# Mutations in a minibinder against cytochrome c

The target was cytochrome c from Alphaproteobacteria.

Target sequence: MKTKLRSLGLAALALTIGGTVMQGVTVAPAGHLVVGQQAQAGTATAEQAQALLARAVAKIKADGQDVAFKAFSDRQGGFIEGELYVFVFDMKGIYLASGGNPALVGMDAIDLKDAEGKALVREMVALAKGKGEGSVDYVWLNRATNKVEHKRSLIQKVGDSIVGVGYYHE

Starting binder sequence: MSLSREELYEFFSQMSKDISPDDVKKLFDLIMEEFPNVSPEKLHDIFQLFYFVVKRGKSKNPEEAIKYVKEKMKLD

This is the structural model for those sequences.
């Protein structure tokens, strides 16, 4: 076990150092994946989260809430992009959709606090009632890393629903 | 990449800091025993739902909590 772990880890580091980024690839990837590729492998950016949120809002407007919320909660519904997913609350803080965990639909999350005591859902409801959009910072499980990490969720009020997409930062 | 048992325990422990460590371990072991054939990603979802059940104080009976989770997630 240790022999395979050492070999795998060291080989990966050596390939990264000797590989594509420094010299042989600087000429070829001057545009370096800027053309429609992810900015970083396995890590979602704020721009990707905003794009998914916009697409979720467009889906609601095009197909109505019933169809859209089902798609957001379906792992094959087209609204899960790596660690990014769509979630929806009503104005009382009840889950209407969750791409992260569809079983949460119907749960009353108004009093939910993160591991640091943040009342994340109450803040989302306050933003929706106020400006109708904004962001909320809290700690949440990152499904890609299986660790509790800092998450920033972009939220937007759509009718009487609060639609959000979060991305992990730091 | 699959979630390991240790990674799942870490997840549940971090979510459940307001529950005694002994109770966290007992509940974790019960969930792992009850759901032995589900994918690691689904186990993560099961743990997340159990957090809501425990936090809401709706069930003090493990069998009732497991039944609720099975119904909510459409598990057999």
């Amino acid at each position: 076990m240790k022999t395979k772990l050492r070999s795998l880890g060291l080989a990966a580091l050596a390939l990264t150092i000797g590989g594509t980024v420094m010299q042989g690839v600087t000429v070829a990837p001057a545009g370096h994946l800027v053309v429609g590729q992810q900015a970083q492998a396995g890590t979602a950016t704020a721009e990707q989260a905003q794009a998914l949120l916009a697409r979720a809002v467009a889906k609601i407007k095009a197909d109505g809430q019933d169809v859209a919320f089902k798609a957001f909660s379906d792992r094959q519904g087209g609204f899960i992009e790596g660690e990014l997913y769509v979630f929806v609350f009503d104005m009382k803080g009840i889950y209407l959709a969750s791409g992260g965990n569809p079983a949460l639909v119907g749960m009353d999350a108004i009093d939910l606090k993160d591991a640091e005591g943040k009342a994340l859902v109450r803040e989302m409801v306050a933003l929706a009632k106020g400006k109708g959009e904004g962001s909320v910072d809290y700690v949440w499980l990152n499904r890609a890393t299986n660790k509790v990490e800092h998450k920033r969720s972009l939220i937007q009020k759509v009718g009487d629903s609060i639609v959000g997409v979060g991305y992990y930062h730091e | 990449m699959s979630l390991s048992r240790e990674e799942l325990y870490e997840f549940f422990s971090q979510m459940s800091k307001d529950i005694s460590p002994d109770d966290v371990k007992k509940l974790f072991d019960l969930i792992m025993e009850e759901f032995p054939n589900v994918s690691p990603e689904k186990l993560h979802d099961i743990f997340q739902l159990f957090y809501f059940v425990v936090k809401r104080g709706k069930s003090k009976n493990p069998e009732e909590a497991i039944k609720y989770v099975k119904e909510k997630m459409k598990l057999d």

Every structure and binding outcome described here was predicted by computation, and none was measured.

1. The predicted consequence of F52E for complex formation was a loss. In the starting design, which served as the first reference, F52 on binder helix 3 lay against target L104, M107, A109 and L112. With glutamate there, the binder could not be placed on the target with confidence. All four target side chains were nonpolar, so a carboxylate would probably have given up its water without finding a partner.

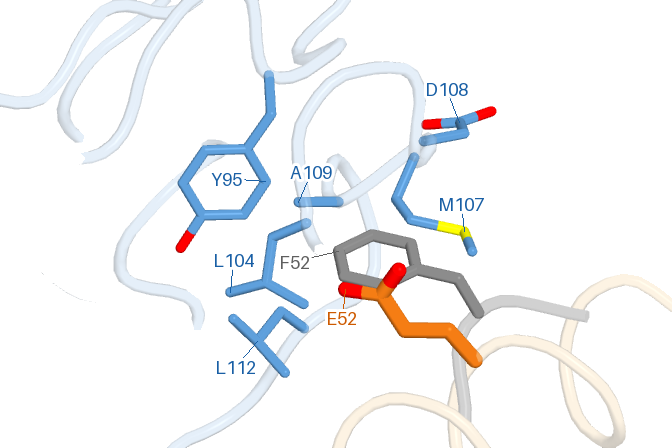
F52E, with the old side chain in gray, the new one in orange, and target Y95, L104, M107, D108, A109 and L112 in blue. The close-ups each come from a single predicted structure, whose polar contacts are dashed; the discussion ignores those that don't recur across predictions.

2. For Q48N, predicted binding held about steady, and the reference was kept. Q48, on binder helix 3, had hydrogen-bonded to target N101 and rested against target L104. Asparagine, shorter by a methylene, only grazed target L104 and W140 in a shifted pose. The hydrogen bond therefore seemed dispensable, at least while a neutral amide occupied the position.

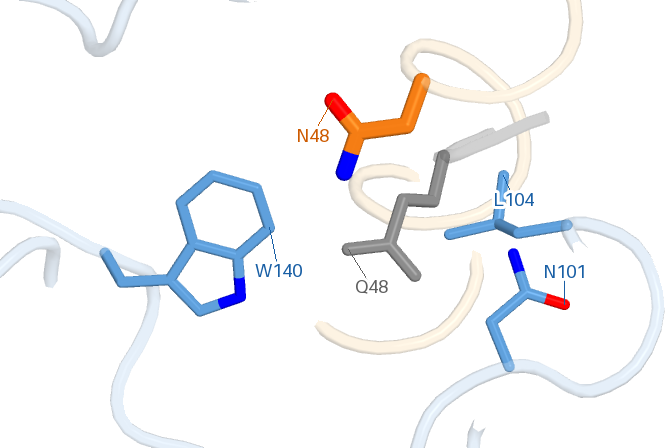
Q48N beside target N101, L104 and W140.

3. The L49Q mutant was a weaker predicted binder than the reference. L49 on helix 3 had made a hydrophobic contact with target M107, and the mutant gave no reliable pose. Glutamine offered similar bulk but a polar tip, which suggested that the methionine needed a nonpolar neighbor.

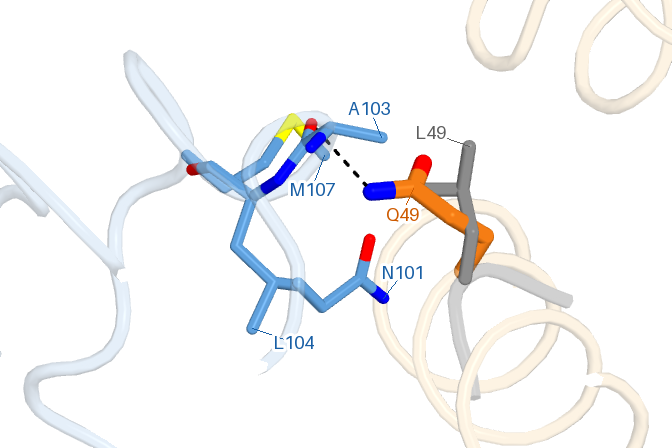
L49Q with target N101, A103, L104 and M107.

4. The effect of Q14Y on predicted binding was favorable, and this mutant became the reference. Q14 on binder helix 1 had scarcely reached target A115, whereas tyrosine lay against both A115 and V148 of the target, with some movement of the binder. A broad, rigid ring probably covered these small nonpolar side chains better than a flexible amide could.

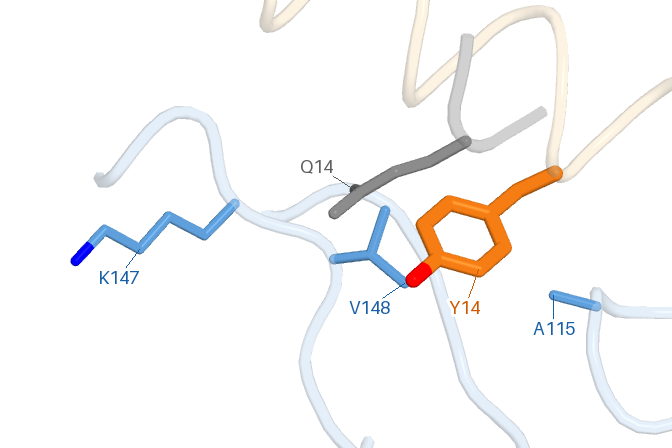
Q14Y near target A115, K147 and V148.

5. D45Y brought a large loss in predicted complex formation. In the reference, D45 on binder helix 3 formed salt bridges with target R75 and R143, and sat against target N101, with which it shared a backbone hydrogen bond. The mutant had no dependable pose. Tyrosine removed the charge that paired with both arginines and added considerable bulk, and either change could have been responsible.

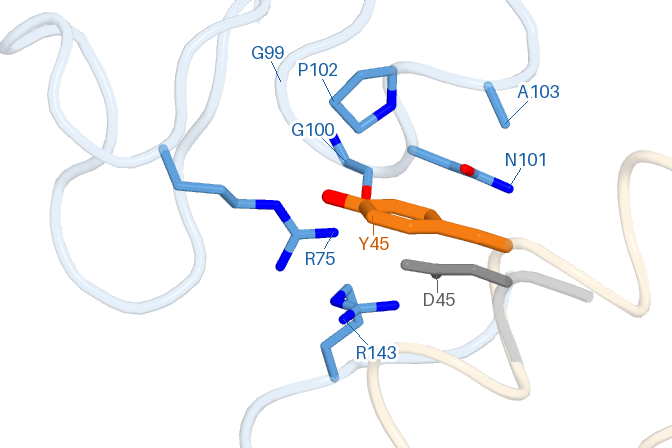
D45Y laid onto the earlier design's pose, with target R75, N101 and R143 among the surrounding residues.

6. For M73Q, predicted binding was far lower. M73 on binder helix 4 had touched target A103, and with glutamine the complex could no longer be modelled confidently. A polar amide was presumably a poor partner for the alanine methyl group, although so modest a contact did not fully explain the size of the loss.

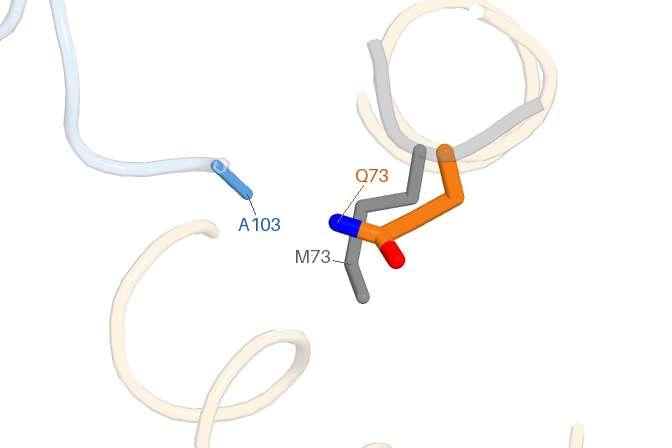
M73Q superposed on the earlier design's pose, next to target A103.

7. The binder carrying F52M was predicted to be weaker than the reference. Methionine still reached target L104, M107, A109 and L112, but the pose shifted and binder Q48 lost its packing against target L104. Taken with F52E, this suggested that being nonpolar was only part of the requirement, and that the flat, rigid phenyl ring also helped to seat the helix.

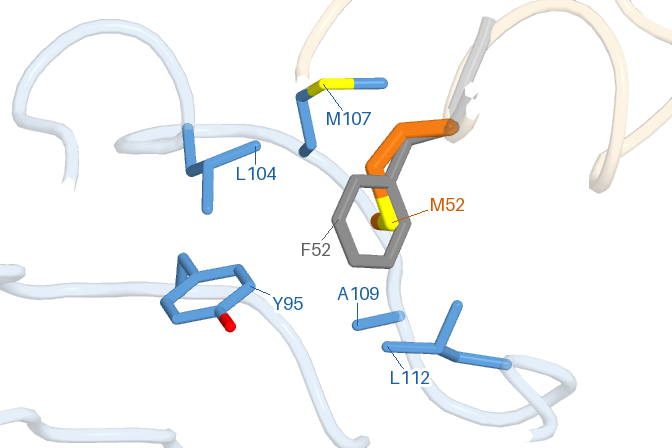
F52M among target Y95, L104, M107, A109 and L112, with the old binder laid onto the new pose.

8. The effect of Y14W on computed binding was about neutral, so tyrosine stayed. Tryptophan covered the same target residues, A115 and V148. One aromatic ring apparently supplied what this patch could use, and the larger indole was accommodated without evident benefit.

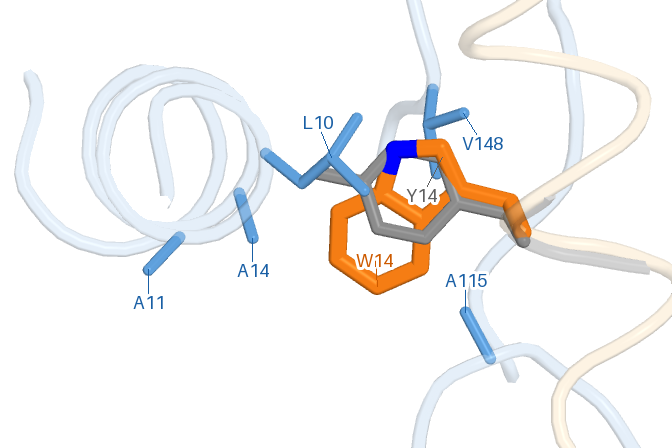
Y14W with target L10, A11, A14, A115 and V148, the old binder superposed on the new pose.

9. F11H made little difference to predicted complex formation and was not carried forward. F11 on binder helix 1 had leaned on target L141. Histidine kept that contact, added target K147 and V148, and hydrogen-bonded to the backbone of target N146. The extra contacts may have been offset by the cost of taking a more polar ring out of water.

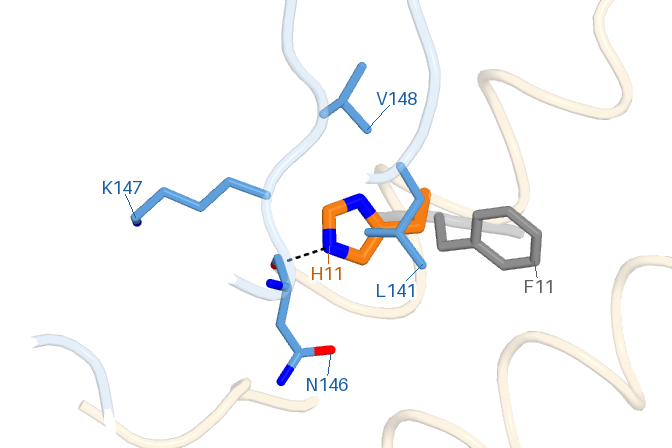
F11H alongside target L141, N146, K147 and V148.

10. For R56N, predicted binding was far higher, and Q14Y/R56N became the reference. R56 on binder helix 3 had hydrogen-bonded to the backbone of target D108 in the starting design, but in the Q14Y background it only brushed that residue. In a shifted pose, asparagine made the backbone hydrogen bond and also packed against D108. The short amide probably allowed a closer approach, with less flexibility to lose on binding. Arginine, despite its complementary charge, had shown no salt bridge to this aspartate.

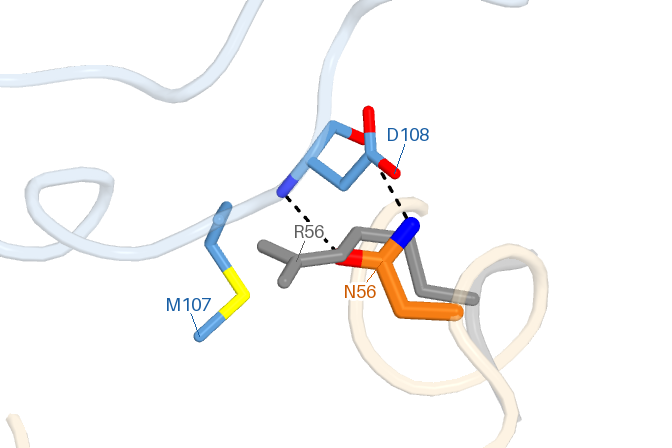
R56N beside target M107 and D108, with the old binder laid onto the new pose.

11. D45Y, made this time in the Q14Y/R56N background, gave a far weaker predicted binder than the reference. Binder D45 had still been bridging target R75 and R143 and contacting target N101, and its replacement again left the docking uncertain. The gain at binder position 56 evidently could not compensate for disturbing this charged site.

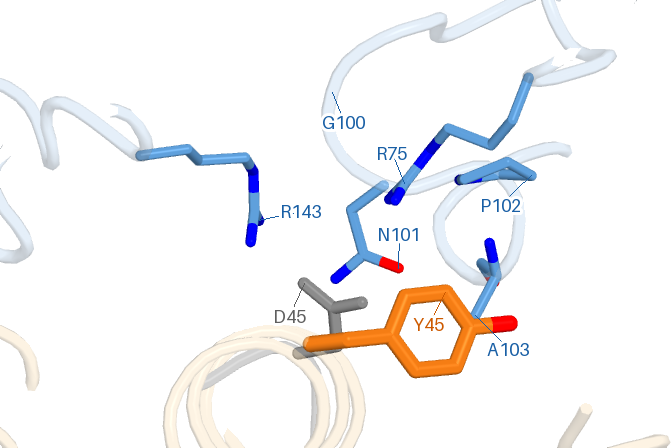
D45Y placed on the earlier design's pose, with target R75, G100, N101, P102, A103 and R143.

12. The effect of Q48F on predicted binding was strongly detrimental. Phenylalanine exchanged the hydrogen bond to target N101 for packing against target W140, and the binder moved. Binder D45 lost its salt bridge to target R75, binder L49 came away from target M107, and binder F52 from target D108. Since Q48N had shed the same hydrogen bond at little cost, the likelier cause was the bulky ring displacing neighboring contacts along helix 3.

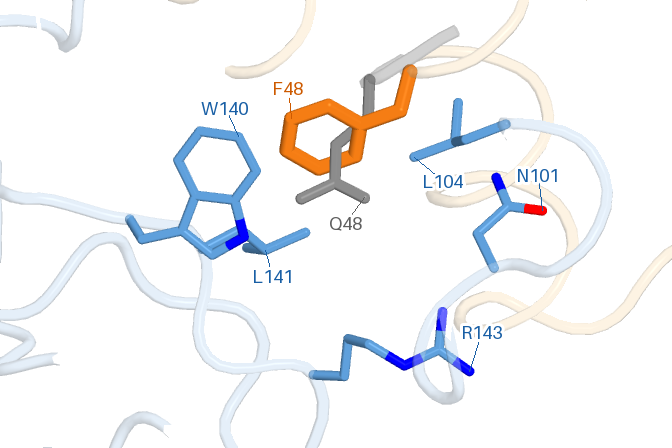
Q48F among target N101, L104, W140, L141 and R143.

13. G57Y led to a loss in modelled complex formation. Neither glycine nor tyrosine at this binder loop position made a persistent contact with the target, but the pose shifted and the adjacent binder K58 lost its packing against target M107. The effect was presumably indirect, perhaps because glycine allowed a backbone conformation that tyrosine disfavored.

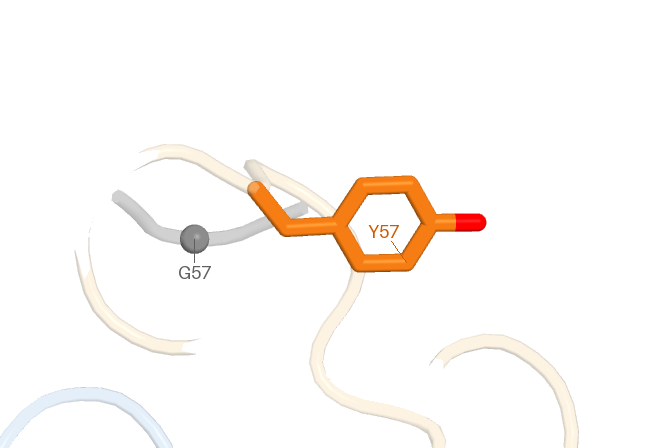
G57Y with the old binder laid onto the new pose and no target residue close enough to be drawn.

14. For K72I, predicted binding was lower. K72 on binder helix 4 had lain against target A103 and hydrogen-bonded to the backbone of target V105. Isoleucine kept only the A103 contact, and as the pose changed, binder K58 and Y68 both parted from target M107. Lysine seemed to suit the site by combining an aliphatic stem with a hydrogen-bond donor at its tip, while isoleucine offered only the nonpolar part.

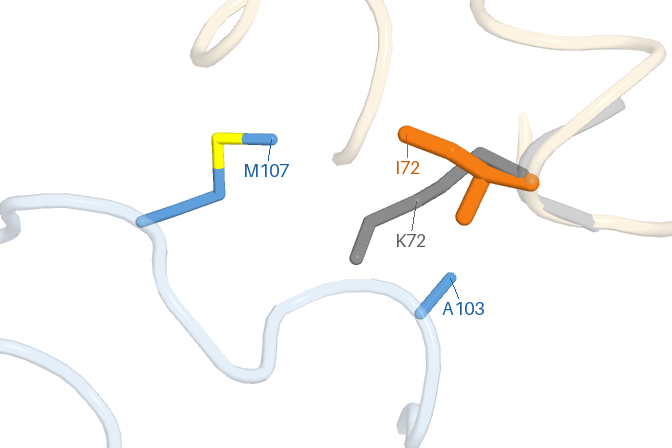
K72I near target A103 and M107, the old binder superposed on the new pose.

15. The H44L mutant was a stronger predicted binder, making Q14Y/H44L/R56N the reference. Leucine, on binder helix 3, contacted target L141 and N146 just as histidine had. The pose adjusted, and binder E41 gained a backbone hydrogen bond with target R143, while binder K58 and K72 gave up their packing against target M107 and A103, respectively. A better hydrophobic match to target L141 was a plausible reason for the gain, though it could not be separated from these rearrangements.

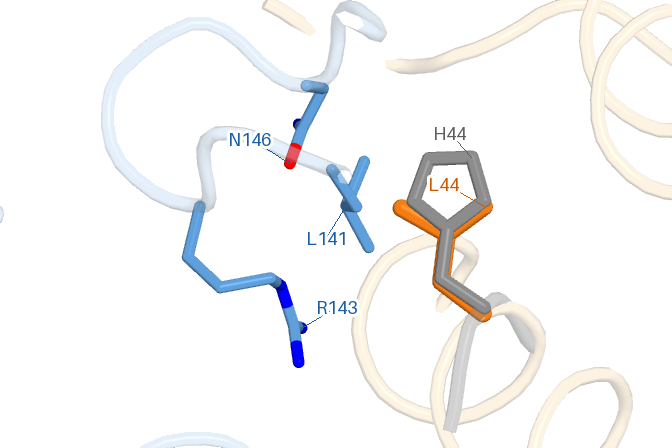
H44L with target L141, R143 and N146.

16. The effect of Q48E on computed binding was unfavorable. Glutamate kept the hydrogen bond to target N101, touched target L104 and formed a salt bridge with target R143. However, the pose shifted, binder E41 lost its hydrogen bond with that arginine, and binder F11 and L44 separated from target V148 and N146, respectively. Target R143 already had an acidic partner in binder D45, so a second carboxylate may have added less than it disturbed.

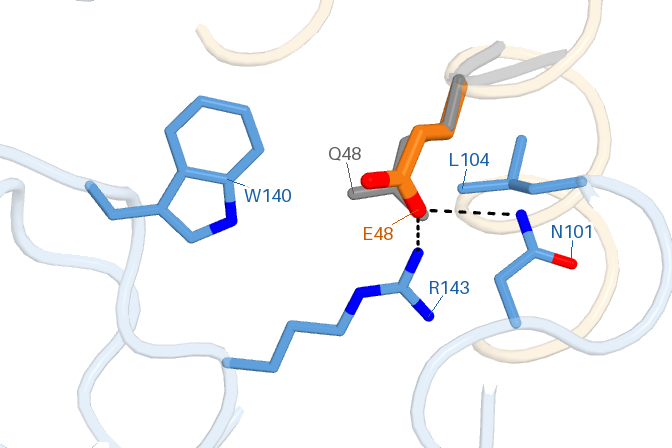
Q48E among target N101, L104, W140 and R143, with the old binder laid onto the new pose.

17. Y14F left predicted complex formation essentially unchanged, and the reference stood. Phenylalanine retained the contacts with target A115 and V148 and added target V139, while binder K17 came to rest against target A115. Together with Y14W, this pointed to the aromatic ring as the useful feature, with little contribution from the tyrosine hydroxyl.

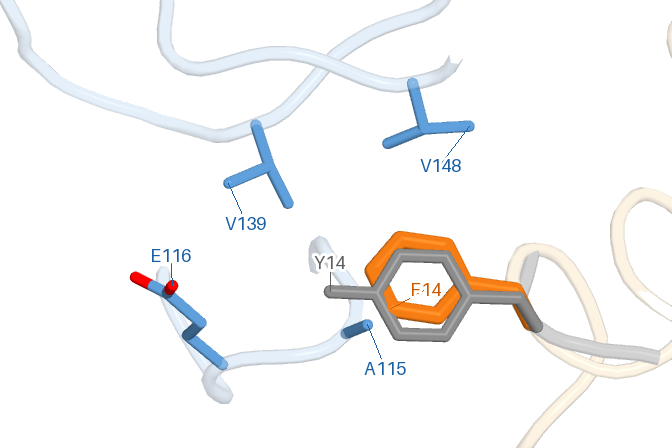
Y14F beside target A115, E116, V139 and V148.

18. For F11Y, predicted binding stayed about level, and phenylalanine was retained. Both rings lay against target L141 and V148, and the hydroxyl found no new partner. As with F11H, the position appeared to tolerate added polarity on an aromatic ring without profiting from it.

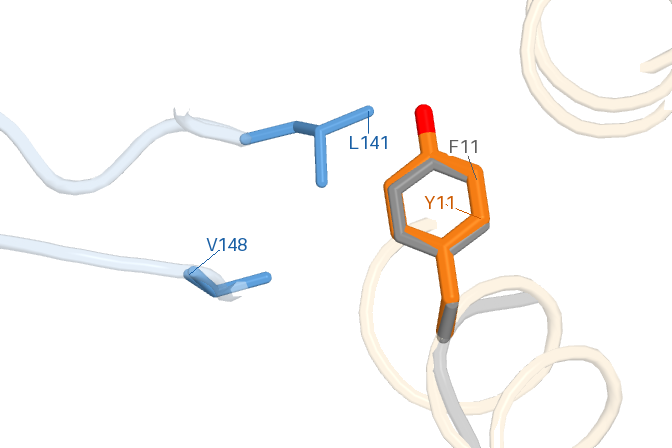
F11Y next to target L141 and V148.

The best design overall was Q14Y/H44L/R56N. Its predicted binding was far better than that of the starting design, and its interface was modelled with confidence.

Final binder sequence: MSLSREELYEFFSYMSKDISPDDVKKLFDLIMEEFPNVSPEKLLDIFQLFYFVVKNGKSKNPEEAIKYVKEKMKLD

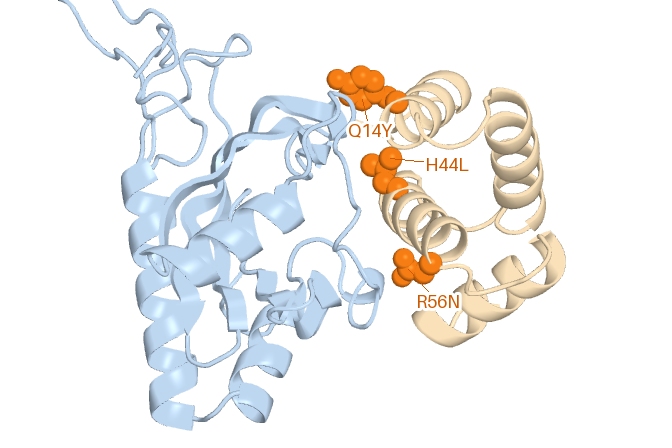
The whole final complex, with the target in pale blue, the binder in pale orange and the Q14Y/H44L/R56N side chains as orange spheres.

The predictions favored an interface built around binder helix 3, with hydrophobic and charged contacts side by side. Phenylalanine at 52 and leucine at 49 covered the nonpolar target surface around L104 and M107, while aspartate at 45 paired with target R75 and R143. On either side, the models preferred leucine to histidine at 44, against target L141, and strongly preferred asparagine to arginine at 56, against the backbone of target D108. Binder position 48 did best with a neutral amide, either glutamine or asparagine.

On binder helix 1, the predictions favored an aromatic ring at 14 over target A115 and V148, with tyrosine, phenylalanine and tryptophan about equal. Position 11 likewise accepted phenylalanine, tyrosine or histidine. On binder helix 4, they favored methionine at 73 against target A103 and lysine at 72 reaching the backbone of target V105.

The changes to avoid in the binder, by these predictions, were polar replacements at 49, 52 or 73, a flexible chain in place of the ring at 52, bulky aromatics at 45, 48 or the loop glycine 57, a carboxylate at 48, and loss of the donor at 72. A new local contact did not by itself improve predicted binding, especially when it came at the expense of contacts elsewhere.